# Mutations in an antibody Fv modelled against an integrase SAM-like domain protein

The target was an integrase SAM-like N-terminal domain-containing protein from Eubacteriales.

Target sequence, possibly a single domain of the protein: MFNLFLLKALINEIETGFYIEPSKISFSEYLTMWLETMKNKVKETTWNEYMYRTKRWRKTSIATKPLQKIMPMDTEIELQRFNLNPARTKDLYVVAKEALKKLLR

Starting Fv, numbered sequentially along each chain: VH: QVQLQQSGADLVRPGASVKLSCTASGFIFEINAIHWVKQRPEQGLEWIGRIEPDDGETKYAPKFQDKATLTADTSSNTAYLQLSSLTSEDTAVYYCGRGERIYSWGQGTTLTVSS VL: DIVMTQSQKLMSTSVGDRVSITCKASQIVDDNVAWYQQKPGQSPKPLIYLANLRQTGVPDRFTGSGSGTDFTLTINNVQSDDLADYFCLQLYSLPFTFGAGTKLELK

Computed backbone of the complex, before any changes:
């Protein structure tokens, strides 16, 4: 139930948050670049949390898709496959949201 | 600046094993895939495999599945290519490469297998 | 395995010319092709990734085009420094595979 609610909230924020057309780079490429930029902007413990949480996304089948080709259904399927409690599902959603915010700037 | 510093040239005998190294600087080693590529003048470039340093996950080309072993040591930012049961066919230049689409290359290590 | 065919092994050109180097995949690879330049005694230098995206620092006279199975590296206004071997690489499916290369030489 609220895994779907959290996913819909992410999709809506991307669609209304001045989403810039992403390049052809993959989701995994973007997450790697984002982690590199964040290394000196957050505490080491925060960065280690980002690395741990993004590792799950980098291991999904959508990780190699171009950012512009990731559909809402793709992210719903991967969140269901993680089979996590609501708090951990939110943690994965928050990391994806933080990474994608840089594209909107 | 991004660097992949590879170990020096090596001369080994047939039947031996060798371990080639690739030391990274200028990028975060743990989150960047490391590829290995073999080059021979007549056979061109061949992808050997890749390793994800953060968890050690590897993928190999089938041709190299029983020849090559990839490892990584995140404490030293170093990836390794081990080649076993060396023959003259293993005489080549070996490169390491960084990233999903191999954005940076090391300088190469020349391996010569000779009796 | 996906075979990457560079049908032209050797191409002769003159400074200032426009040269097109082709690469054909044996299966659809979408945009997952990279191009590399290699000079004697040197490691490959990345030029193009994802079929048409230039690596940082690569002059804009190098352009990549194509998708699916047919790919082209175009060098406009060839310079003497561009005389090298050029390889394509598919990054679509394992094992990743290189073309045999095209050597560009001066007439």
């Amino acid at each position: 139930m609220f895994n779907l609610f959290l996913l819909k909230a992410l999709i809506n924020e991307i669609e209304t948050g001045f989403y810039i057309e992403p390049s052809k780079i993959s989701f995994s490429e973007y997450l790697t670049m984002w982690l590199e930029t964040m290394k000196n902007k957050v505490k080491e413990t925060t960065w280690n949390e980002y690395m741990y949480r993004t590792k799950r996304w980098r291991k999904t089948s959508i990780a190699t898709k171009p950012l512009q080709k990731i559909m809402p259904m793709d992210t719903e399927i991967e969140l269901q496959r993680f089979n996590l409690n609501p708090a951990r599902t939110k943690d994965l959603y928050v990391v994806a949201k933080e990474a994608l915010k840089k594209l909107l700037r | 600046q991004v660097q992949l510093q590879q170990s020096g040239a090596d001369l080994v005998r047939p039947g031996a094993s060798v371990k080639l190294s690739c030391t990274a600087s200028g990028f975060i080693f743990e989150i960047n895939a490391i590829h290995w590529v073999k080059q021979r003048p007549e056979q061109g470039l061949e992808w050997i495999g890749r390793i994800e340093p953060d968890d050690g996950e590897t993928k190999y080309a089938p041709k190299f599945q029983d020849k090559a072993t990839l490892t990584a040591d995140t404490s030293s930012n170093t990836a390794y290519l081990q080649l076993s049961s060396l023959t003259s066919e293993d005489t080549a230049v070996y490169y390491c490469g960084r990233g999903e689409r191999i954005y940076s290359w090391g300088q190469g290590t020349t391996l010569t297998v000779s009796s | 395995d996906i075979v990457m065919t560079q049908s032209q092994k050797l191409m002769s050109t003159s400074v200032g010319d426009r040269v097109s180097i082709t690469c054909k995949a044996s299966q659809i690879v979408d945009d997952n092709v990279a191009w590399y330049q290699q000079k004697p005694g040197q490691s490959p230098k990345p030029l193009i990734y994802l079929a048409n995206l230039r690596q940082t620092g690569v002059p804009d006279r190098f352009t990549g085009s194509g998708s699916g199975t047919d790919f082209t590296l175009t060098i406009n206004n060839v310079q003497s420094d561009d005389l090298a071997d050029y390889f394509c690489l598919q990054l679509y499916s394992l094992p990743f595979t290189f073309g045999a290369g095209t050597k560009l030489e001066l007439k």

All structures and outcomes below came from computational prediction, and none was measured in an experiment.

(1) The first mutant combined VH D55S with VL Y49V and L53Y, and it was a poorer predicted binder than the starting Fv, which served as the baseline. VH D55 had formed salt bridges with target K55 and K59, VL L53 had rested against target K24, and the framework residue VL Y49 had grazed target I25. The mutant could not be placed reliably on the target. Removing an acid beside the lysines may have hurt, but the mutations were not tested separately.

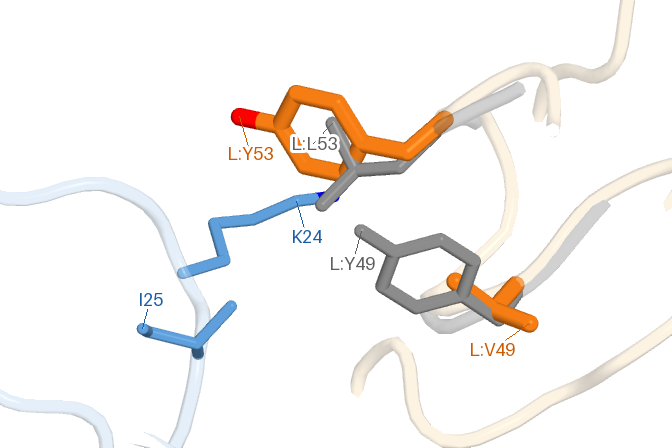
VL L53Y and Y49V, overlaid on the baseline pose near target K24 and I25, with old side chains in gray, new ones in orange and target residues in blue. Only one of the repeated predictions is pictured each time, with dashes for its possible hydrogen bonds; the text goes by what most predictions agree on, which may be fewer bonds.

(2) With VH E100L, VH R101Y and VL L50R, predicted affinity decreased. In the baseline, VH E100 hydrogen-bonded to target S26 and S28, VH R101 paired with target E29, and VL L50 met target K24 through packing and a backbone hydrogen bond. No dependable pose emerged. Leucine cannot make glutamate's side-chain hydrogen bonds, and arginine may have been repelled by K24, so more than one cause was plausible.

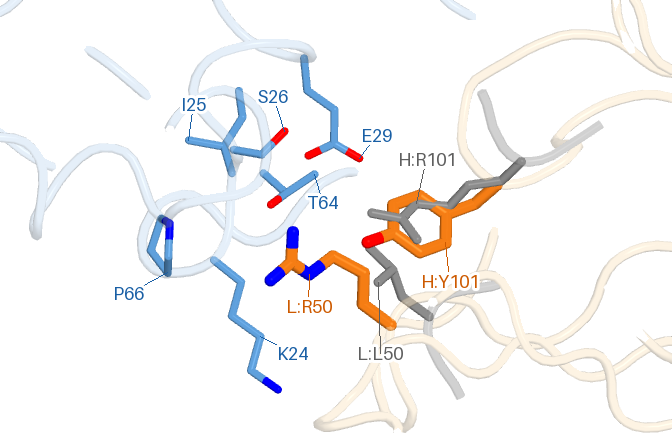
VL L50R and VH R101Y with target K24, I25, S26, E29, T64 and P66.

(3) VH R101G, alone in CDR-H3, was predicted to be harmful. The arginine had lain against target E29 and formed a salt bridge with it, whereas the mutant's binding geometry was uncertain. Glycine both removes the side chain and loosens the backbone, and this mutant could not distinguish those effects.

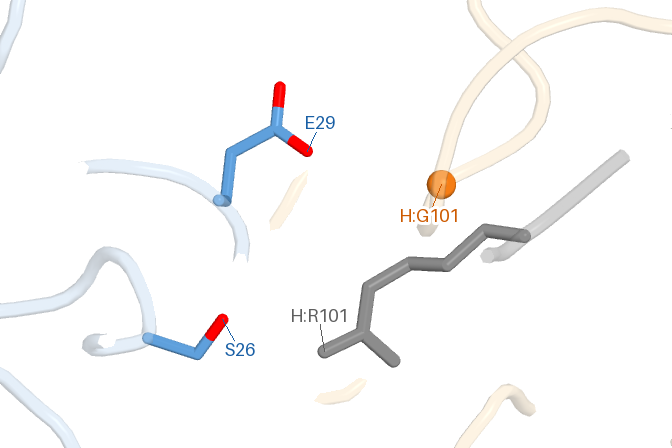
VH R101G beside target S26 and E29.

(4) Computed binding went down when VH D55E was paired with VH E100H. The first mutation kept the charge facing target K55 and K59 but lengthened the side chain. The second put a ring in place of the carboxylate bonded to target S26 and S28. Either could have disturbed closely fitted polar contacts, although the complex was too uncertain to show this.

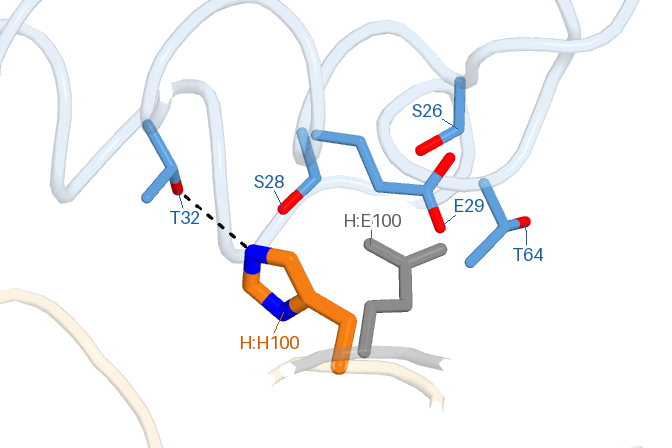
VH E100H with target S26, S28, E29, T32 and T64.

(5) The single CDR-H2 mutation VH D55Y decreased predicted affinity. Aspartate had bridged to target K55 and K59, and the tyrosine's contacts could not be established. This basic patch probably favored a small acid, though lost charge and added bulk could each have contributed.

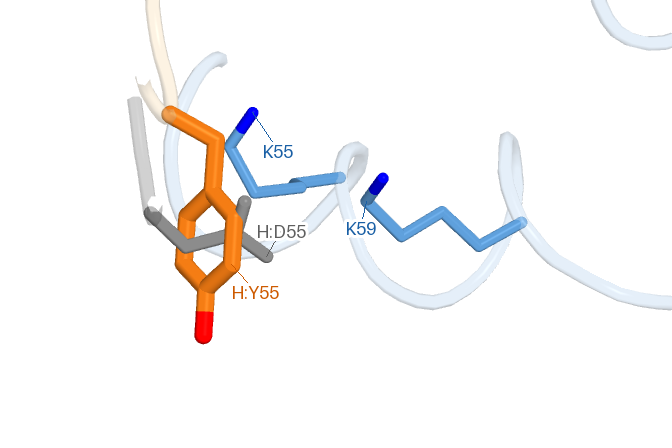
VH D55Y near target K55 and K59.

(6) VH R101N was predicted to be harmless, but it brought no clear gain and was not kept. Asparagine made no persistent target contact, so the salt bridge to target E29 disappeared, as did the hydrogen bond from VH E100 to target S28. The bridge therefore seemed dispensable, which suggested that glycine in mutant 3 had hurt by altering the loop's shape or flexibility.

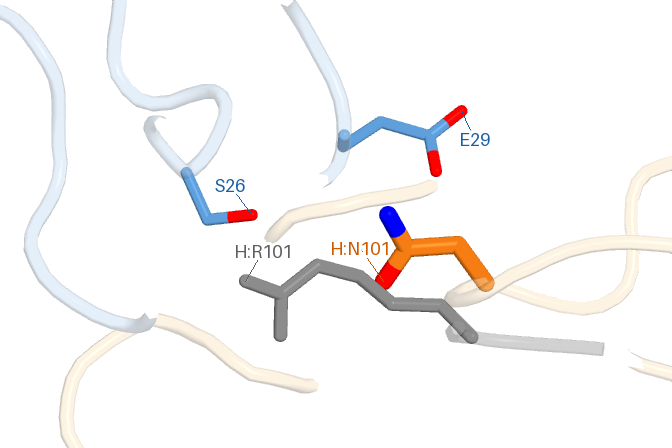
VH R101N beside target S26 and E29.

(7) Together, VH F27E and D54H gave a poorer predicted binder. VH F27 had only brushed target E36, while VH D54 had packed against target K55 and formed a salt bridge with target R58. Without a trustworthy model of the complex, the explanation rested on chemistry: one mutation brought an acid near an acid, and the other removed an acid from a basic surface.

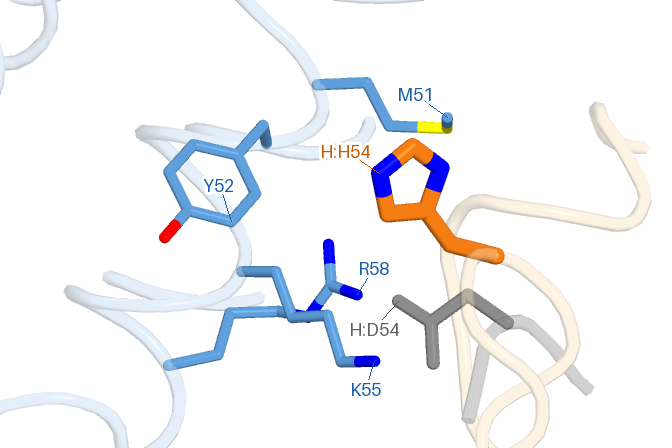
VH D54H with target M51, Y52, K55 and R58.

(8) Combining VH I31Y with VH E100L sent computed binding down. VH I31 had nestled among target T32, L35, E36, W47 and M51, a largely hydrophobic helical surface where tyrosine may have fitted badly. E100L again removed the group that bonded to target S26 and S28. The mutant had no well-defined pose, and neither mutation could be blamed alone.

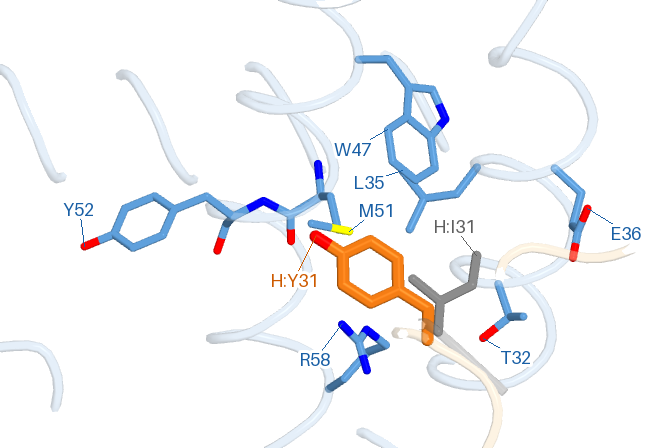
VH I31Y, overlaid on the baseline pose, with target T32, L35, E36, W47, M51, Y52 and R58.

(9) With VH N32H in CDR-H1, predicted affinity increased. Histidine kept the hydrogen bond that asparagine had made to target E36 and also packed against target T32, so its ring apparently added surface without sacrificing polarity. Elsewhere, VH Y103 reached target I20, VL Q55 reached target F18, and VL Y49 bonded to the backbone of target E21. VL L50 and N52 lost their hydrogen bonds to target K24, and VH R101 stopped packing against target E29, suggesting a wider resettling. This mutant became the baseline.

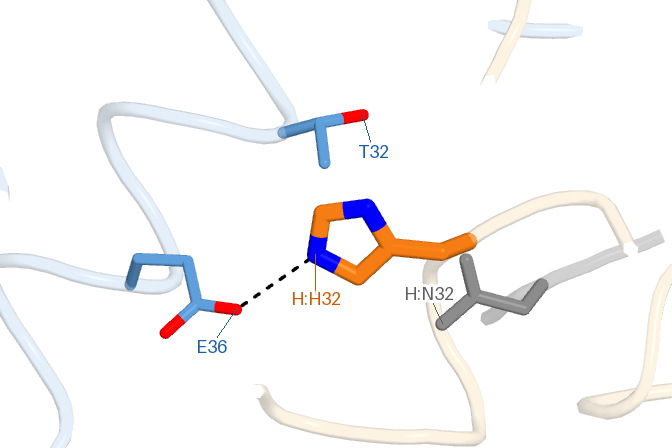
VH N32H with target T32 and E36.

(10) The mutant carrying VH I28A, D55E and E100Q was a far poorer predicted binder than the new baseline. VH I28 had packed against target E36, K39 and W47, a surface that alanine probably could not cover. The other mutations lengthened the acid paired with target K59 and neutralized the one bonded to target S26 and S28. No reliable complex was obtained, and the large loss could not be apportioned.

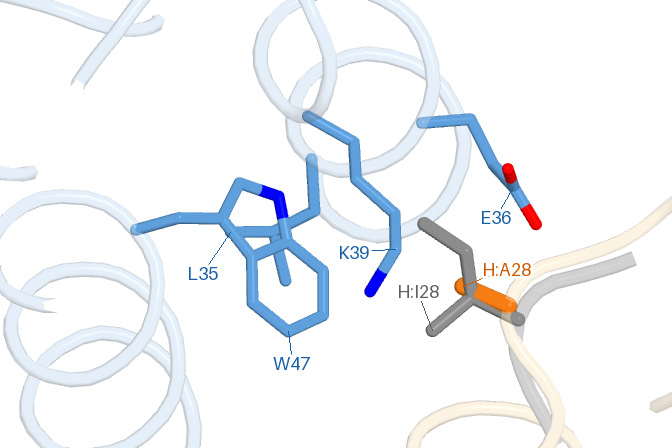
VH I28A with target L35, E36, K39 and W47.

(11) Computed binding stayed about level after the framework mutation VL Y49K. Tyrosine had bonded to the backbone of target Y19 and E21 and lain against target I20, whereas lysine kept only the bond to Y19. VL Q55 also lost contact with target F18. Possibly in compensation, VH D54 gained packing and a salt bridge with target K55, and VL L50 recovered its backbone hydrogen bond to target K24. The baseline was unchanged.

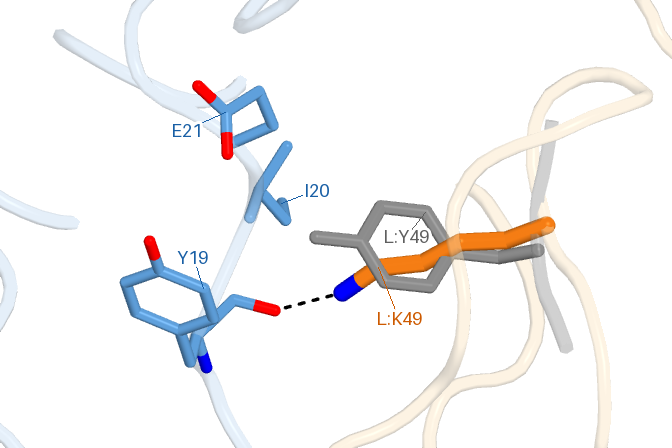
VL Y49K alongside target Y19, I20 and E21.

(12) VL N32K and L53N were jointly predicted to be helpful, and both were carried forward. VL residue 32 had no lasting target contact as either asparagine or lysine. At VL 53, asparagine kept leucine's packing against target K24 but not against target E21, while VH V2 newly touched target T16. A polar side chain may have suited the charged surroundings of VL 53, but the contacts did not clearly explain the gain.

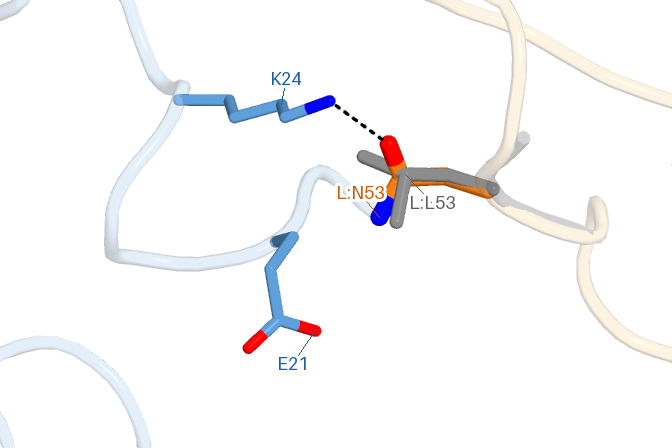
VL L53N near target E21 and K24.

(13) VH R101K, VL L50V and VL N53S produced a better predicted binder, which became the baseline. Lysine preserved the salt bridge to target E29. Valine still packed against target K24 but lacked the backbone hydrogen bond, and serine exchanged packing on K24 for a glancing contact with target E21. VL Y49 also lost its bond to the E21 backbone. All the new side chains were smaller and might have eased crowding, but the contact changes did not account for the improvement.

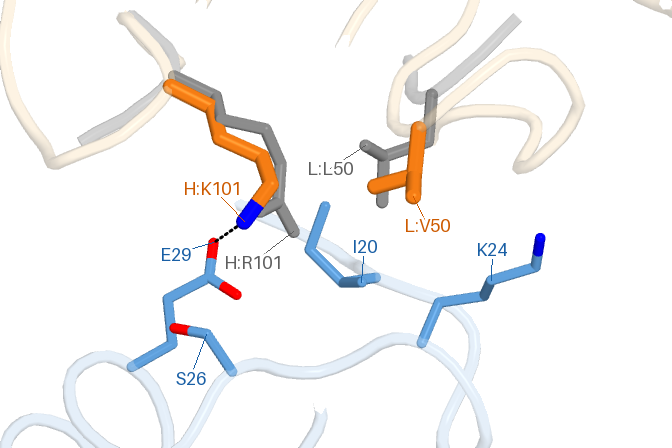
VH R101K and VL L50V with target I20, K24, S26 and E29.

(14) VH F27V with VL D31T left predicted affinity essentially unchanged. Valine packed against target T16, where phenylalanine had merely skimmed target E36, and VL residue 31 had no stable target contact before or after. VL S53 gained a hydrogen bond to target E21. These additions brought no evident net benefit, and neither mutation was retained.

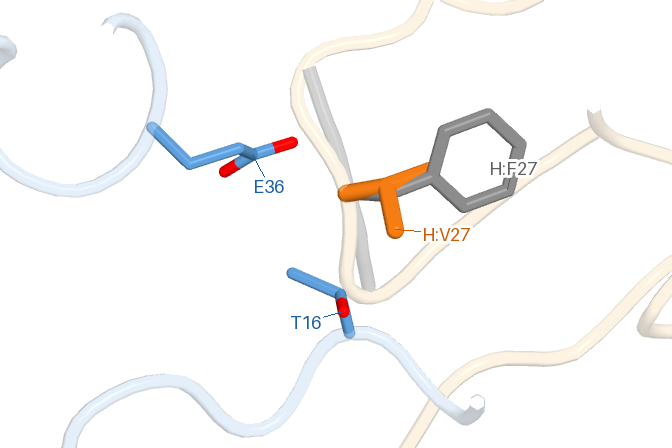
VH F27V with target T16 and E36.

(15) On introducing VH A33I and Y103M, computed binding went up, and both entered the baseline. VH residue 33 made no consistent target contact in either form. VH Y103 had packed against target F18, I20 and E29 and hydrogen-bonded to E29, whereas methionine only grazed target Y19 and I20. The gains lay elsewhere: VH E52 formed a salt bridge with target K59, VH R98 packed against target F18, and VH E100 met target T64. The pair may thus have acted indirectly, by repositioning the loops.

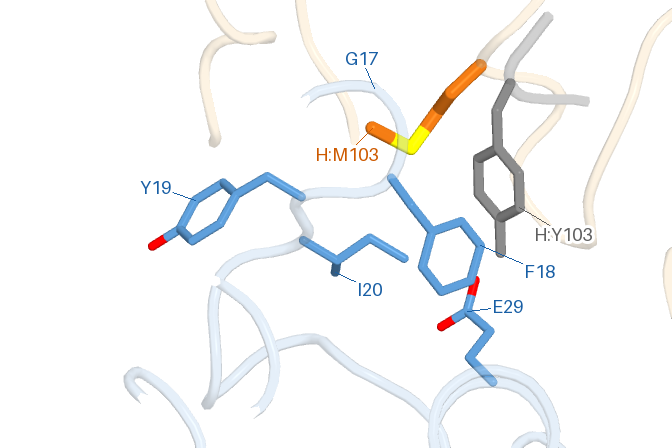
VH Y103M with target G17, F18, Y19, I20 and E29.

(16) VH G26I plus I31F was predicted to be harmful and was not adopted. VH residue 26 had no regular target partner before or after. At VH 31, phenylalanine kept target T32, L35 and M51, lost W47, and reached T54, K55 and R58, with a backbone hydrogen bond to R58. VH F27 gained packing against target E36 and K39, and VH I28 against target L35. However, VH I28 lost its backbone bond to E36 and its contact with K39, and VH H32 lifted off target T32. The larger ring may have displaced CDR-H1, although replacing the glycine could also have done so.

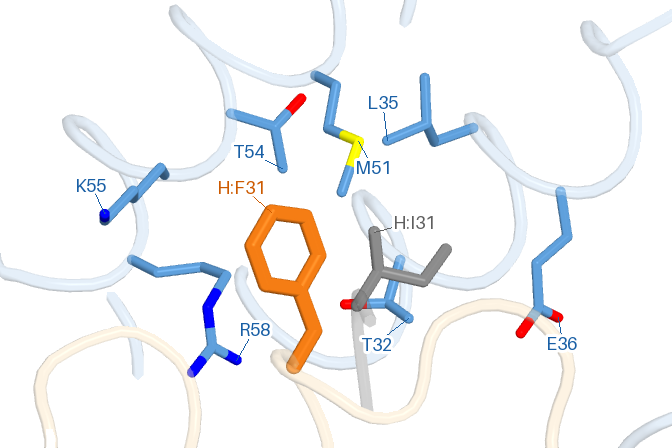
VH I31F with target T32, L35, E36, M51, T54, K55 and R58.

The best design overall was mutant 15, which carried VH N32H, A33I, R101K and Y103M, and VL N32K, L50V and L53S. It was a far better predicted binder than the starting Fv, and its interface was modelled with moderate confidence.

Final Fv: VH: QVQLQQSGADLVRPGASVKLSCTASGFIFEIHIIHWVKQRPEQGLEWIGRIEPDDGETKYAPKFQDKATLTADTSSNTAYLQLSSLTSEDTAVYYCGRGEKIMSWGQGTTLTVSS VL: DIVMTQSQKLMSTSVGDRVSITCKASQIVDDKVAWYQQKPGQSPKPLIYVANSRQTGVPDRFTGSGSGTDFTLTINNVQSDDLADYFCLQLYSLPFTFGAGTKLELK

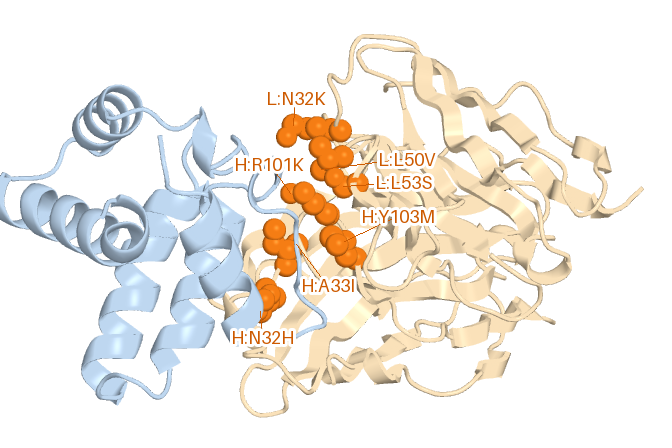
The whole final complex, with the target in pale blue, the Fv in pale orange and side chains that differ from the start as orange spheres.

Against this target, the predictions favored aliphatic side chains in CDR-H1, with VH I28 against target E36, K39 and W47, and VH I31 against target T32, L35, W47 and M51. Beside them, histidine at VH 32 combined packing with a hydrogen bond to target E36 and was the only improvement traced to a single mutation. Acids suited the basic patch, where VH E52, D55 and E57 paired with target K59 and VH D54 with target R58. VH E100 bonded to target S26 and S28 despite the like charge of nearby E29. VH 101 ended as a lysine paired with E29, although neutral asparagine had been tolerated.

Along target I20, E21 and K24, the favored design used VL Y49 with compact or polar side chains at VL V50, N52 and S53. Each hydrogen-bonded to E21 or K24 in the final model, though such bonds came and went between models. The predictions argued directly against glycine at VH 101 and tyrosine at VH 55. Less certainly, because they appeared only in combinations, aromatic rings at VH 31, alanine at VH 28, other substitutions at VH 55, and replacements of VH D54 or E100 were also disfavored.